Scientist: What does the binder cover on this target, a four helix bundle protein from an unclassified Pedobacter?

Colleague: The end of the bundle, where two helices meet at a short loop. The patch has a greasy, aromatic-rich centre, with acidic side chains and a lysine around it. The binder is an antibody Fv, with a heavy chain (HC) and a light chain (LC).

Scientist: These are the sequences to work from, each chain numbered sequentially as shown.
Target: MKGWQVSFKLSNEIDIIAKSFPRIELFSLANQIKKAADSVNLNIAEGCMGQSKAEFSRFLTYSVRSGLEVVSCLFMAFSRDYITETEFKRLYAEYEQLCKMISKLKNSL
Starting antibody: VH: QVQLQQSGPELVKPGVSVKISCKASGYTSIDAIMYWVKQRPGQGLEWIGWIFPSTGYIKYNEKFKGKATLTADTSSSTASMQLSSLTSEDSAVYFCARDEDEDSLYWGQGTSVTVSS VL: DIVLTQSPASLAVSLGQRATISCRASESLIFKGEQRLNWYQQKPGQPPKLLIYRASNLASGIPARFSGSGSRTDFTLTINPVEADDVATYYCQQYKKSPLTFGSGTKLEIK

The two are predicted to dock like this:
Amino acid sequence: MKGWQVSFKLSNEIDIIAKSFPRIELFSLANQIKKAADSVNLNIAEGCMGQSKAEFSRFLTYSVRSGLEVVSCLFMAFSRDYITETEFKRLYAEYEQLCKMISKLKNSL
Amino acid sequence: QVQLQQSGPELVKPGVSVKISCKASGYTSIDAIMYWVKQRPGQGLEWIGWIFPSTGYIKYNEKFKGKATLTADTSSSTASMQLSSLTSEDSAVYFCARDEDEDSLYWGQGTSVTVSS
Amino acid sequence: DIVLTQSPASLAVSLGQRATISCRASESLIFKGEQRLNWYQQKPGQPPKLLIYRASNLASGIPARFSGSGSRTDFTLTINPVEADDVATYYCQQYKKSPLTFGSGTKLEIK
């Protein structure tokens, strides 16, 4: 499933980037962005294991919401000078595309 | 080849507001950040802030909070900056700039604002 | 705020000679393995034009007689050989940390 594969790849990239944040963010922004990125992937996986289209759709909704949380965290990281403009623009574009992909799948159920 | 066209020069009285527009044409990335810069005559350059037009997220230089308000309209590919409560210190040329690629930074032609009583 | 100190404030150089412009930052401009410094040229009545990005990389369409060097806090723009078209003001600019800041400029003139 392409959405799951992309979300897994991106969650690993977010983990690497979050480790570069200042130590004062360890239990705040760094934790928040990592949890949100992992949730995109885990919600897709949990939805795939569901017994109905309605349950799958619900988990895909949670997955999109988690993706939007990653985007918000990326803006905060860029605003706080923790990531470069290049990193921000690339990851923003990748999560935007991922959220569109998940929404398209959800709407097809 | 992105081109940025700014609105024309403004001659205004103290205490009013002006709005400077910056319209992008040519190739336009949805992920581009728009920067705003002030240059007083014969002086250097000051960064005002940036806006990410697709979401409206903004970062201001603290010096310009309360003075400048950045907005964007993606349907018209136009970013705007409003300058409020104008004084003679606000007389300057204002530039918009758009970062499409690391080696390619596009600038508007500049908008002259003159505040006189 | 990161302060950029340019020197000299103005410079007069003979055609065909070498011009050297200095920019010193109040803290290291290294971020994520790169020097976060740009150089711009600005002629009267025109917007700034990007010459050098990441301290040493020539921007698209810029002649090879422009070069940038330096690291951490000390940076140099070199113009060699100087041509008549190079009469302008030159600015360094850092993009490591908000607020983004510019040097005060160096005006280049021909002797």
């Amino acid at each position: 499933m392409k959405g799951w594969q992309v979300s897994f790849k991106l969650s690993n990239e977010i983990d690497i980037i979050a480790k570069s944040f200042p130590r004062i963010e360890l239990f705040s922004l760094a934790n928040q962005i990592k949890k949100a990125a992992d949730s995109v992937n885990l919600n897709i996986a949990e939805g795939c294991m569901g017994q109905s289209k309605a349950e799958f759709s619900r988990f895909l909704t949670y997955s999109v919401r988690s993706g939007l949380e990653v985007v918000s965290c990326l803006f905060m990281a860029f605003s706080r000078d923790y990531i470069t403009e290049t990193e921000f623009k690339r990851l923003y574009a990748e999560y935007e595309q991922l959220c569109k992909m998940i929404s398209k799948l959800k709407n097809s159920l | 080849q992105v081109q940025l066209q700014q609105s024309g020069p403004e001659l205004v009285k103290p205490g009013v507001s002006v709005k400077i527009s910056c319209k992008a044409s040519g190739y336009t990335s949805i992920d581009a950040i728009m920067y705003w810069v002030k240059q007083r005559p014969g002086q250097g350059l000051e960064w005002i802030g940036w806006i990410f037009p697709s979401t409206g997220y903004i970062k201001y230089n603290e010096k310009f909070k309360g003075k400048a308000t950045l907005t964007a309209d993606t349907s018209s590919s136009t970013a705007s900056m409003q300058l409020s409560s104008l004084t003679s210190e606000d007389s300057a040329v204002y530039f918009c700039a758009r970062d499409e690629d690391e080696d390619s930074l596009y600038w508007g032609q500049g908008t002259s604002v003159t505040v006189s009583s | 705020d990161i302060v950029l100190t340019q020197s000299p404030a103005s410079l007069a150089v003979s055609l065909g000679q070498r011009a050297t412009i200095s920019c010193r930052a109040s803290e290291s401009l290294i971020f994520k393995g790169e020097q976060r410094l740009n150089w711009y040229q600005q002629k009267p009545g025109q917007p700034p034009k990007l010459l050098i990005y990441r301290a040493s990389n020539l921007a698209s369409g810029i002649p090879a007689r422009f070069s940038g060097s330096g690291s951490r806090t000390d940076f140099t723009l070199t113009i060699n050989p100087v041509e008549a078209d190079d009469v302008a003001t030159y600015y360094c600019q850092q993009y490591k940390k908000s607020p983004l800041t510019f040097g005060s400029g160096t005006k280049l003139e021909i002797k």
How far can the outcomes be trusted?

Colleague: They are computed, not measured: structures and effects alike come from a structure prediction model and its scoring of the interface. Whether any design really binds is unknown. Each design is compared with the parent sequence, the best so far, which changes only when a design beats it.

Scientist: True or false: LC F31Y would boost the predicted affinity for the target.

Colleague: False; predicted affinity falls sharply, and the parent sequence stays. In the parent, F31 in CDR-L1 lies against target loop residues Y82, I83 and T84. The tyrosine design gives no reliable pose, so its contacts can't explain the drop. Possibly the added hydroxyl suits this apolar contact poorly.

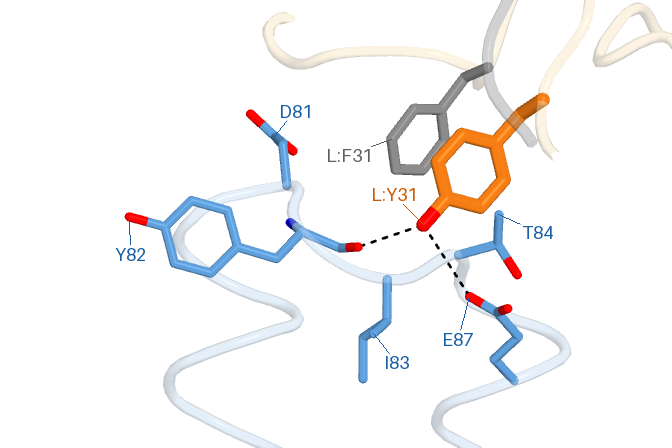
LC F31Y near target residues D81, Y82, I83, T84 and E87, with the old side chain in gray, the new one in orange and the target in blue. These views use one predicted model apiece and draw its polar contacts as dashes; only those that persist from model to model count as bonds in the text.

Scientist: Should HC D31Y / LC S98A go into the affinity-maturation round?

Colleague: No; the pair is predicted to undermine binding badly. In the parent sequence, HC D31 in CDR-H1 rests against target Y92, while LC S98 in CDR-L3 hydrogen-bonds to D81 through both its backbone and its side chain. Alanine cannot make the side-chain bond, which may contribute. But the pose is unreliable again, and the two replacements can't be separated.

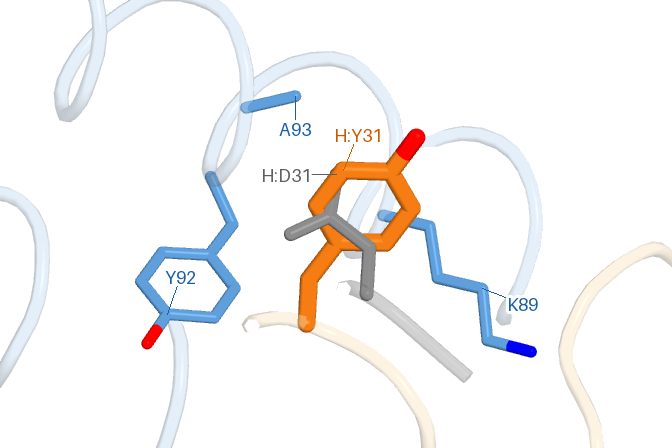
HC D31Y near target residues K89, Y92 and A93.

Scientist: For the HC D99S variant, which way does predicted binding move?

Colleague: Upward: binding is predicted to improve, and this becomes the parent sequence. D99 in CDR-H3 sits close to target E85, negative beside negative, while its backbone hydrogen-bonds to K89. Serine keeps that backbone bond and adds a hydrogen bond to E85. Relief from charge repulsion is the likely reason.

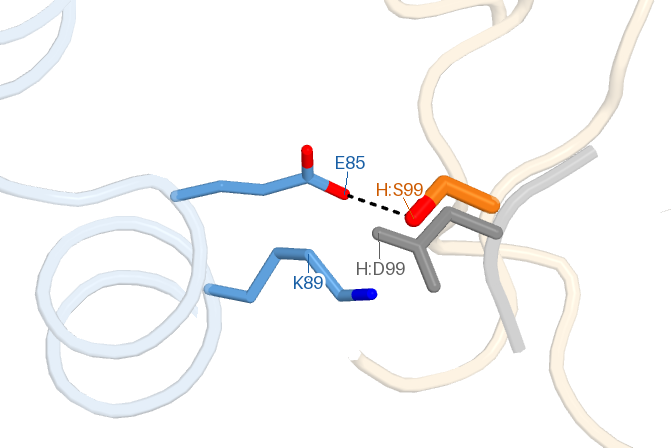
HC D99S near target residues E85 and K89.

Scientist: Is predicted binding gained or reduced with HC D31T / LC F31Y?

Colleague: Reduced, by a large predicted margin, so S99 stays in an otherwise unchanged parent. HC T31 touches F88, K89 and Y92, where D31 met only Y92 and sat near the like-charged E96. LC Y31 gains a hydrogen bond to the backbone of Y82 but loses I83. Nearby, HC I33 loses F88 and HC Y57 loses a hydrogen bond to S72. The tyrosine also did badly alone in the starting antibody, so it is a plausible culprit; the threonine's share is unknown.

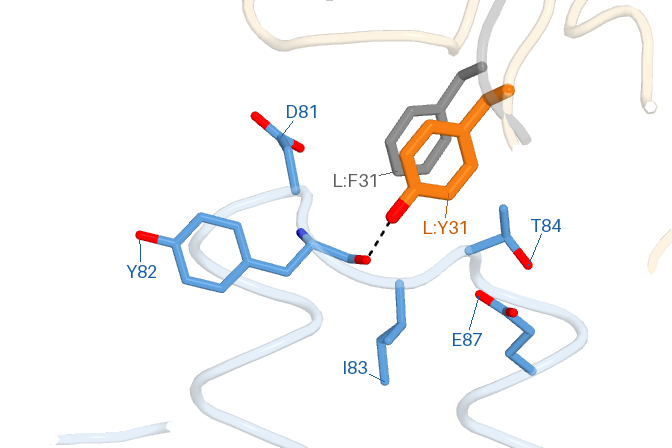
LC F31Y near target residues D81, Y82, I83, T84 and E87.

Scientist: True or false: HC I33R / LC F31W would boost predicted affinity.

Colleague: False; predicted affinity goes down, and steeply. HC I33, in CDR-H1, lies against F78, E85 and F88. Arginine swaps that for a hydrogen bond to the backbone of F78. LC W31 still touches Y82, I83 and T84, yet the whole pose shifts, and HC Y35 loses its hydrogen bond to E85. A charged side chain probably suits the greasy patch poorly, though the tryptophan may share the blame.

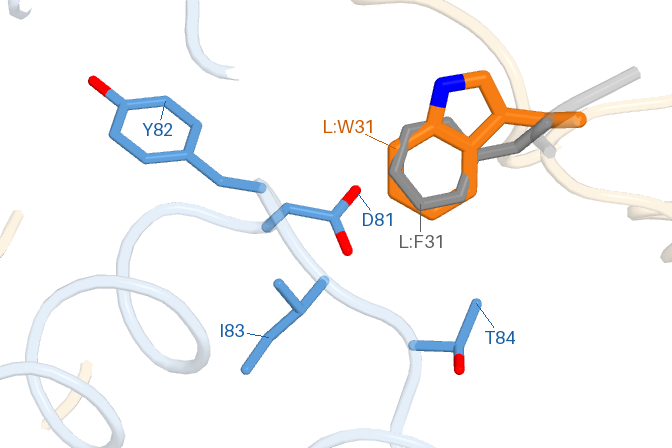
LC F31W near target residues D81, Y82, I83 and T84.

Scientist: Should HC I33D / HC K59S go into the round?

Colleague: No; it is predicted to weaken binding severely. The parent's I33 has the apolar contacts just described, and K59 in CDR-H2 reaches the backbone of S79 with a hydrogen bond. Aspartate would put a negative charge where isoleucine meets E85, a likely problem. With no dependable pose, though, neither replacement can be singled out.

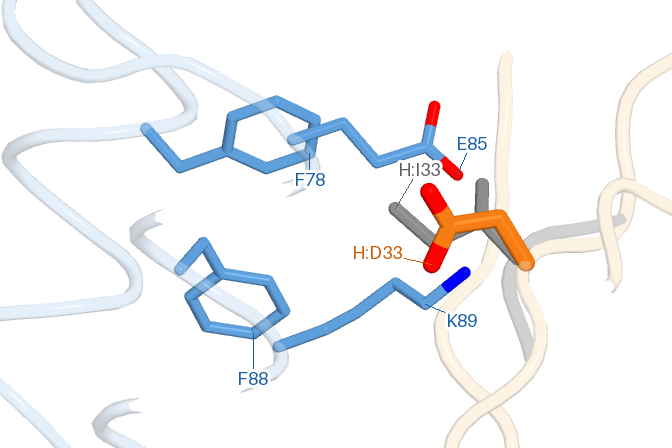
HC I33D, laid onto the earlier design's pose, near target residues F78, E85, F88 and K89.

Scientist: For the LC K97R variant, what is the direction of any predicted change?

Colleague: No directional change is predicted, and the parent sequence stays. K97 in CDR-L3 lies against D81, and so does R97. The replacement keeps the positive charge beside an acidic residue, which probably explains the flat result.

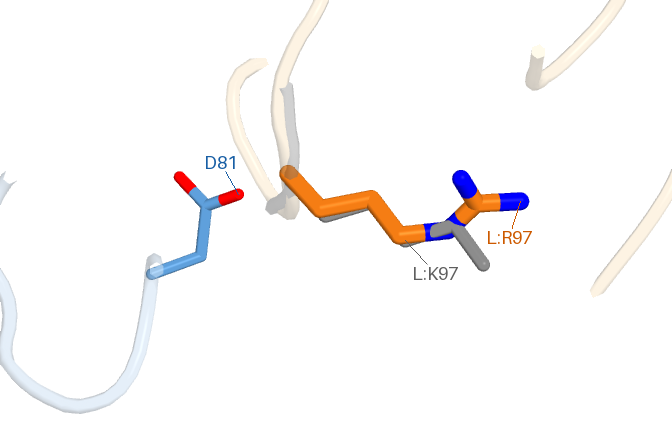
LC K97R near target residue D81.

Scientist: Is predicted binding gained or reduced with HC E100N / HC L105I?

Colleague: Gained, according to the prediction, and both replacements enter the parent sequence. The contacts explain little. Residue 100, in CDR-H3, hydrogen-bonds to K89 through its backbone before and after, and residue 105 has no steady target contact either way. The one gain is elsewhere: HC D31 now hydrogen-bonds to Y92. Losing a negative charge near an acidic surface may help, but the pair was not split.

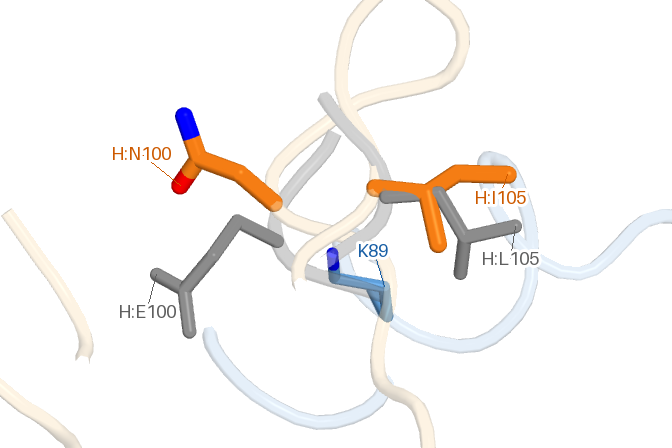
HC E100N and HC L105I near target residue K89.

Scientist: True or false: HC I33F / LC L100Y would boost predicted affinity.

Colleague: True; predicted affinity goes up, and the parent sequence takes on both. HC F33 keeps the contacts with F78, E85 and F88 and adds F75. LC Y100 makes only slight contact with F78 and D81, where leucine made none that lasted, and LC K97 loses its place against D81. The larger aromatic ring probably fills the patch better, although the tyrosine's share is untested.

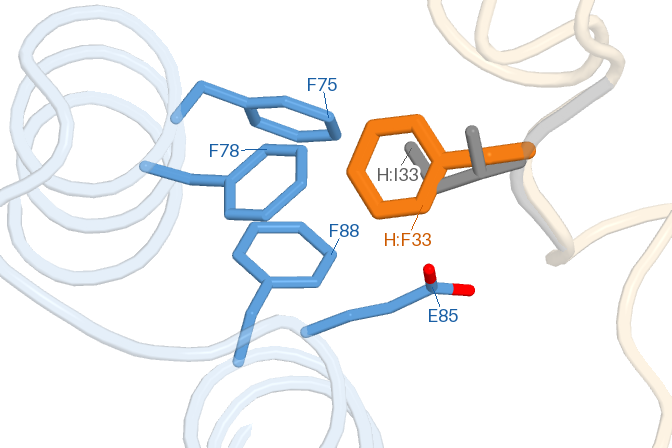
HC I33F near target residues F75, F78, E85 and F88.

Scientist: Should HC D31Y / LC K32H go into the round?

Colleague: No; it is predicted to weaken binding, though less drastically than the worst designs. HC Y31 does well on paper, touching Y92, A93 and E96 and hydrogen-bonding to E96. On the light chain, the parent's K32 in CDR-L1 hydrogen-bonds to S20 and to the backbone of Y82, and forms a salt bridge with E87. Histidine keeps only a hydrogen bond to E87. That loss is the likelier cause, but the pair doesn't prove it.

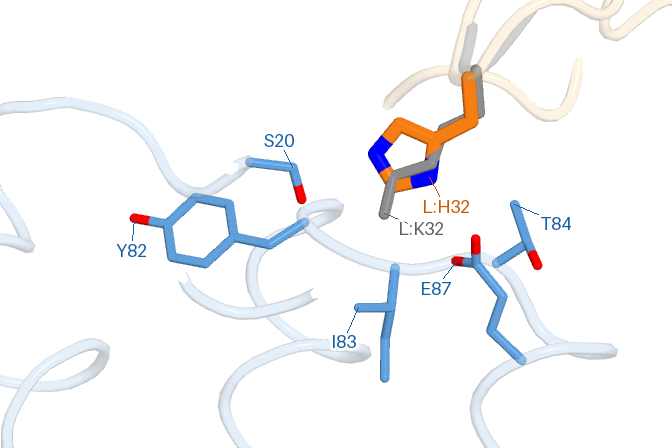
LC K32H near target residues S20, Y82, I83, T84 and E87.

Scientist: For the HC F52L / HC N100H variant, which way does predicted binding go?

Colleague: Downward: predicted binding deteriorates greatly. F52 in CDR-H2 lies against F75, F88 and Y92; leucine holds only F88. HC F33 and T55 also lose F75. H100 keeps the backbone hydrogen bond to K89, so the smaller, non-aromatic side chain at 52 is the more likely cause.

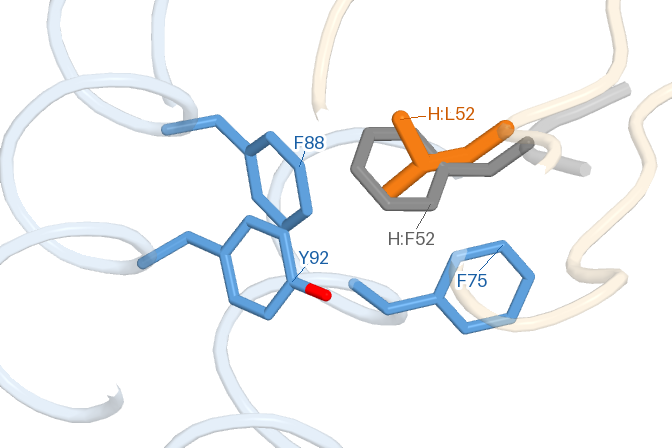
HC F52L near target residues F75, F88 and Y92.

Scientist: Is predicted binding gained or reduced with HC F52T on its own?

Colleague: Reduced, again by a large predicted margin, and here nothing else changes. Threonine touches F75 but not F88 or Y92, and HC D31 loses its hydrogen bond to Y92. A small, partly polar side chain probably can't replace the ring's broad apolar contact.

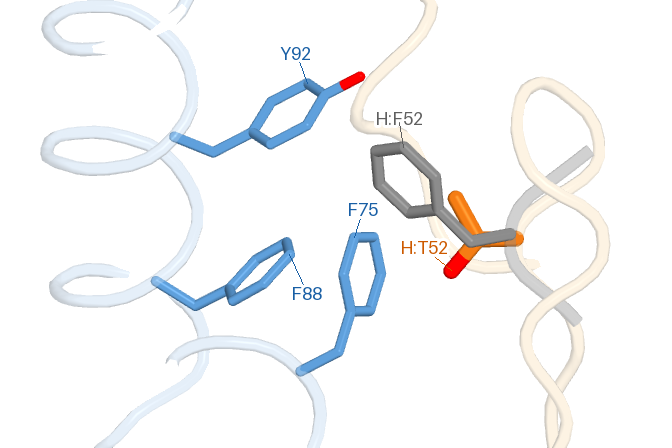
HC F52T near target residues F75, F88 and Y92.

Scientist: True or false: HC I58T / LC K97R would boost predicted affinity.

Colleague: False; predicted affinity stays level, so the parent sequence is kept. HC residue 58, in CDR-H2, has no steady target contact as isoleucine or threonine. LC residue 97 grazes D81 as lysine or arginine. With so little contact at stake, a flat result is unsurprising.

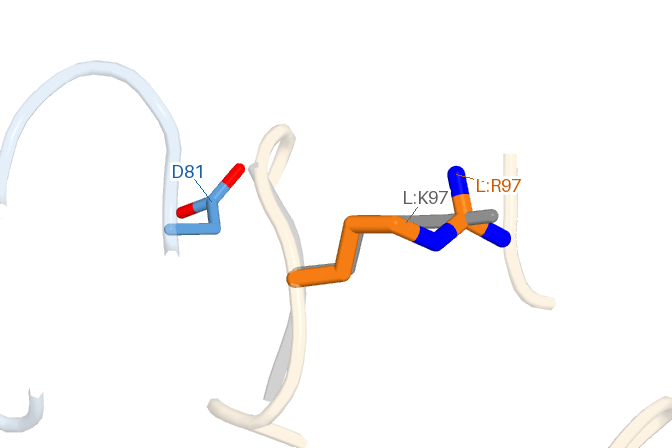
LC K97R near target residue D81.

Scientist: Should HC S54R go into the round?

Colleague: Optional; predicted binding seems unaffected, and the parent sequence stays. S54 in CDR-H2 only brushes Y92, whereas arginine hydrogen-bonds to it. The contacts don't show why that extra bond brings no predicted benefit.

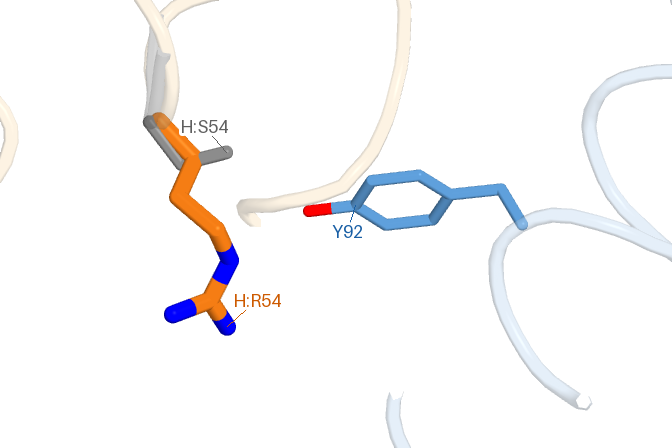
HC S54R near target residue Y92.

Scientist: And for HC S54R / LC S98T, what is the direction of any predicted change?

Colleague: No directional change is predicted. HC R54 makes the same hydrogen bond to Y92. LC T98 keeps both the backbone and side-chain hydrogen bonds to D81 and also rests against it. Threonine retains serine's hydroxyl, which probably explains why it is tolerated.

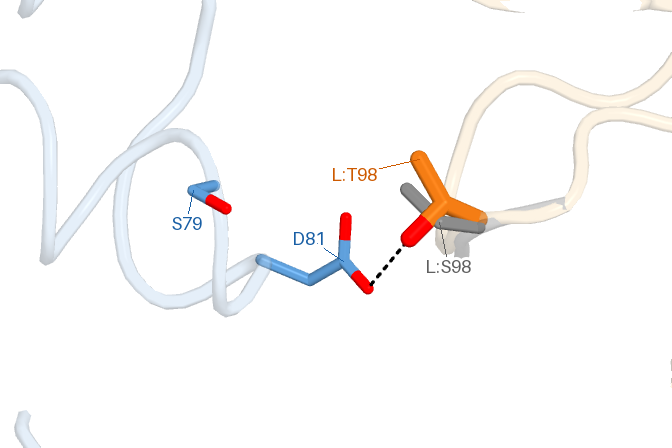
LC S98T near target residues S79 and D81.

Scientist: Is predicted binding gained or reduced with HC F52G / LC K32L?

Colleague: Reduced, with a large predicted loss. HC G52 has no side chain to offer and no steady target contact. LC L32 still touches E87 but loses the salt bridge and the hydrogen bonds to S20 and the backbone of Y82. LC R36 partly compensates, with a salt bridge to E87 and a hydrogen bond to T84. Both losses plausibly matter, and the design can't apportion them.

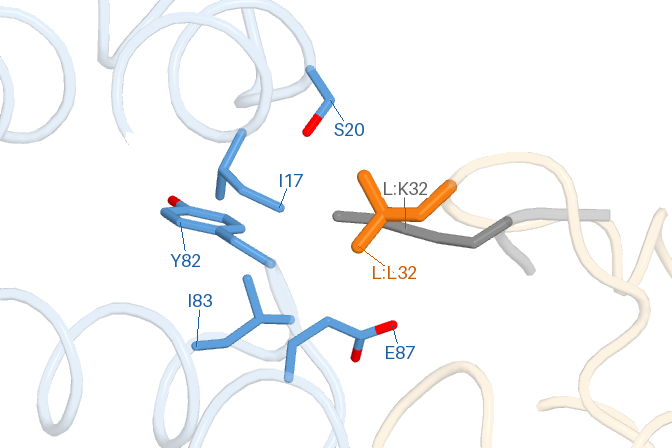
LC K32L near target residues I17, S20, Y82, I83 and E87.

Scientist: True or false: HC F52M / HC S99V would boost predicted affinity.

Colleague: False; predicted affinity drops heavily, and the parent sequence stands. M52 still touches F75, F88 and Y92. V99 keeps the backbone hydrogen bond to K89 but loses the side-chain hydrogen bonds to E85 and K89, as an apolar side chain must. HC F33 also loses F75, and HC Y57 its hydrogen bond to S72. Either replacement could be responsible.

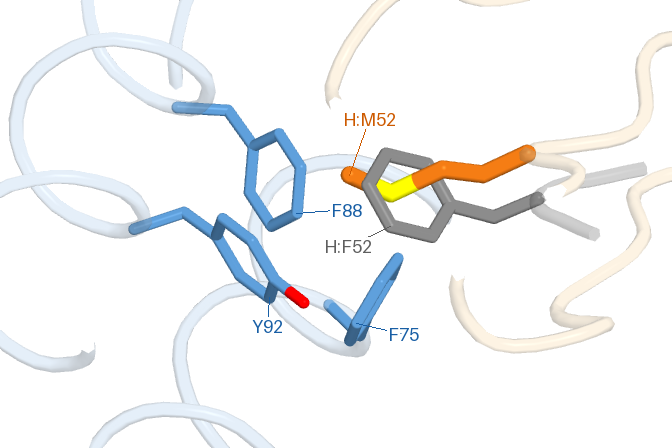
HC F52M near target residues F75, F88 and Y92.

Scientist: Which design finishes on top?

Colleague: The parent sequence carrying HC I33F, D99S, E100N and L105I with LC L100Y. It is predicted to bind far better than the starting antibody, with a confidently modelled interface.
Final antibody: VH: QVQLQQSGPELVKPGVSVKISCKASGYTSIDAFMYWVKQRPGQGLEWIGWIFPSTGYIKYNEKFKGKATLTADTSSSTASMQLSSLTSEDSAVYFCARSNDEDSIYWGQGTSVTVSS VL: DIVLTQSPASLAVSLGQRATISCRASESLIFKGEQRLNWYQQKPGQPPKLLIYRASNLASGIPARFSGSGSRTDFTLTINPVEADDVATYYCQQYKKSPYTFGSGTKLEIK

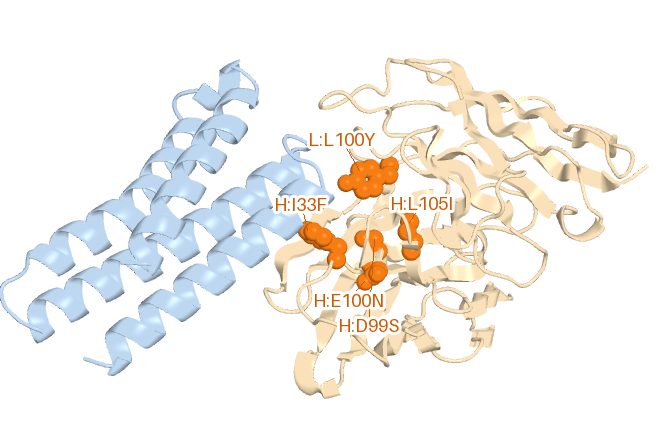
The whole final complex, with the target in pale blue, the binder in pale orange and the side chains that differ from the start as orange spheres.

Scientist: So what does this target want from a binder?

Colleague: The predictions favor an aromatic heavy-chain core set against F75, F78, F88 and Y92. At HC 52, keep phenylalanine: threonine fails alone, and leucine, glycine and methionine fail in pairs. At HC 33, favor a large apolar side chain. Phenylalanine arrived in a winning pair, while arginine and aspartate sat in losing ones.

Around E85, avoid negative charge. A small polar serine at HC 99 is favored over aspartate; valine there failed, but only alongside F52M. HC Y35 also hydrogen-bonds to E85 and was never varied. Asparagine at HC 100 looks favorable, though it came with L105I.

On the light chain, keep phenylalanine at 31 against the Y82–T84 loop, since tyrosine fails even alone. Keep lysine at 32 for E87, S20 and the backbone of Y82; histidine and leucine both sat in losing pairs. At LC 98, a side chain with a hydroxyl suits D81: serine and threonine both serve, while alanine's failure is clouded by its partner.

HC 31 is unsettled, because tyrosine and threonine were tried only in losing pairs, so aspartate is the safer choice. HC 54, HC 58 and LC 97 accept the replacements tried with no predicted gain, which makes them poor places to look for affinity.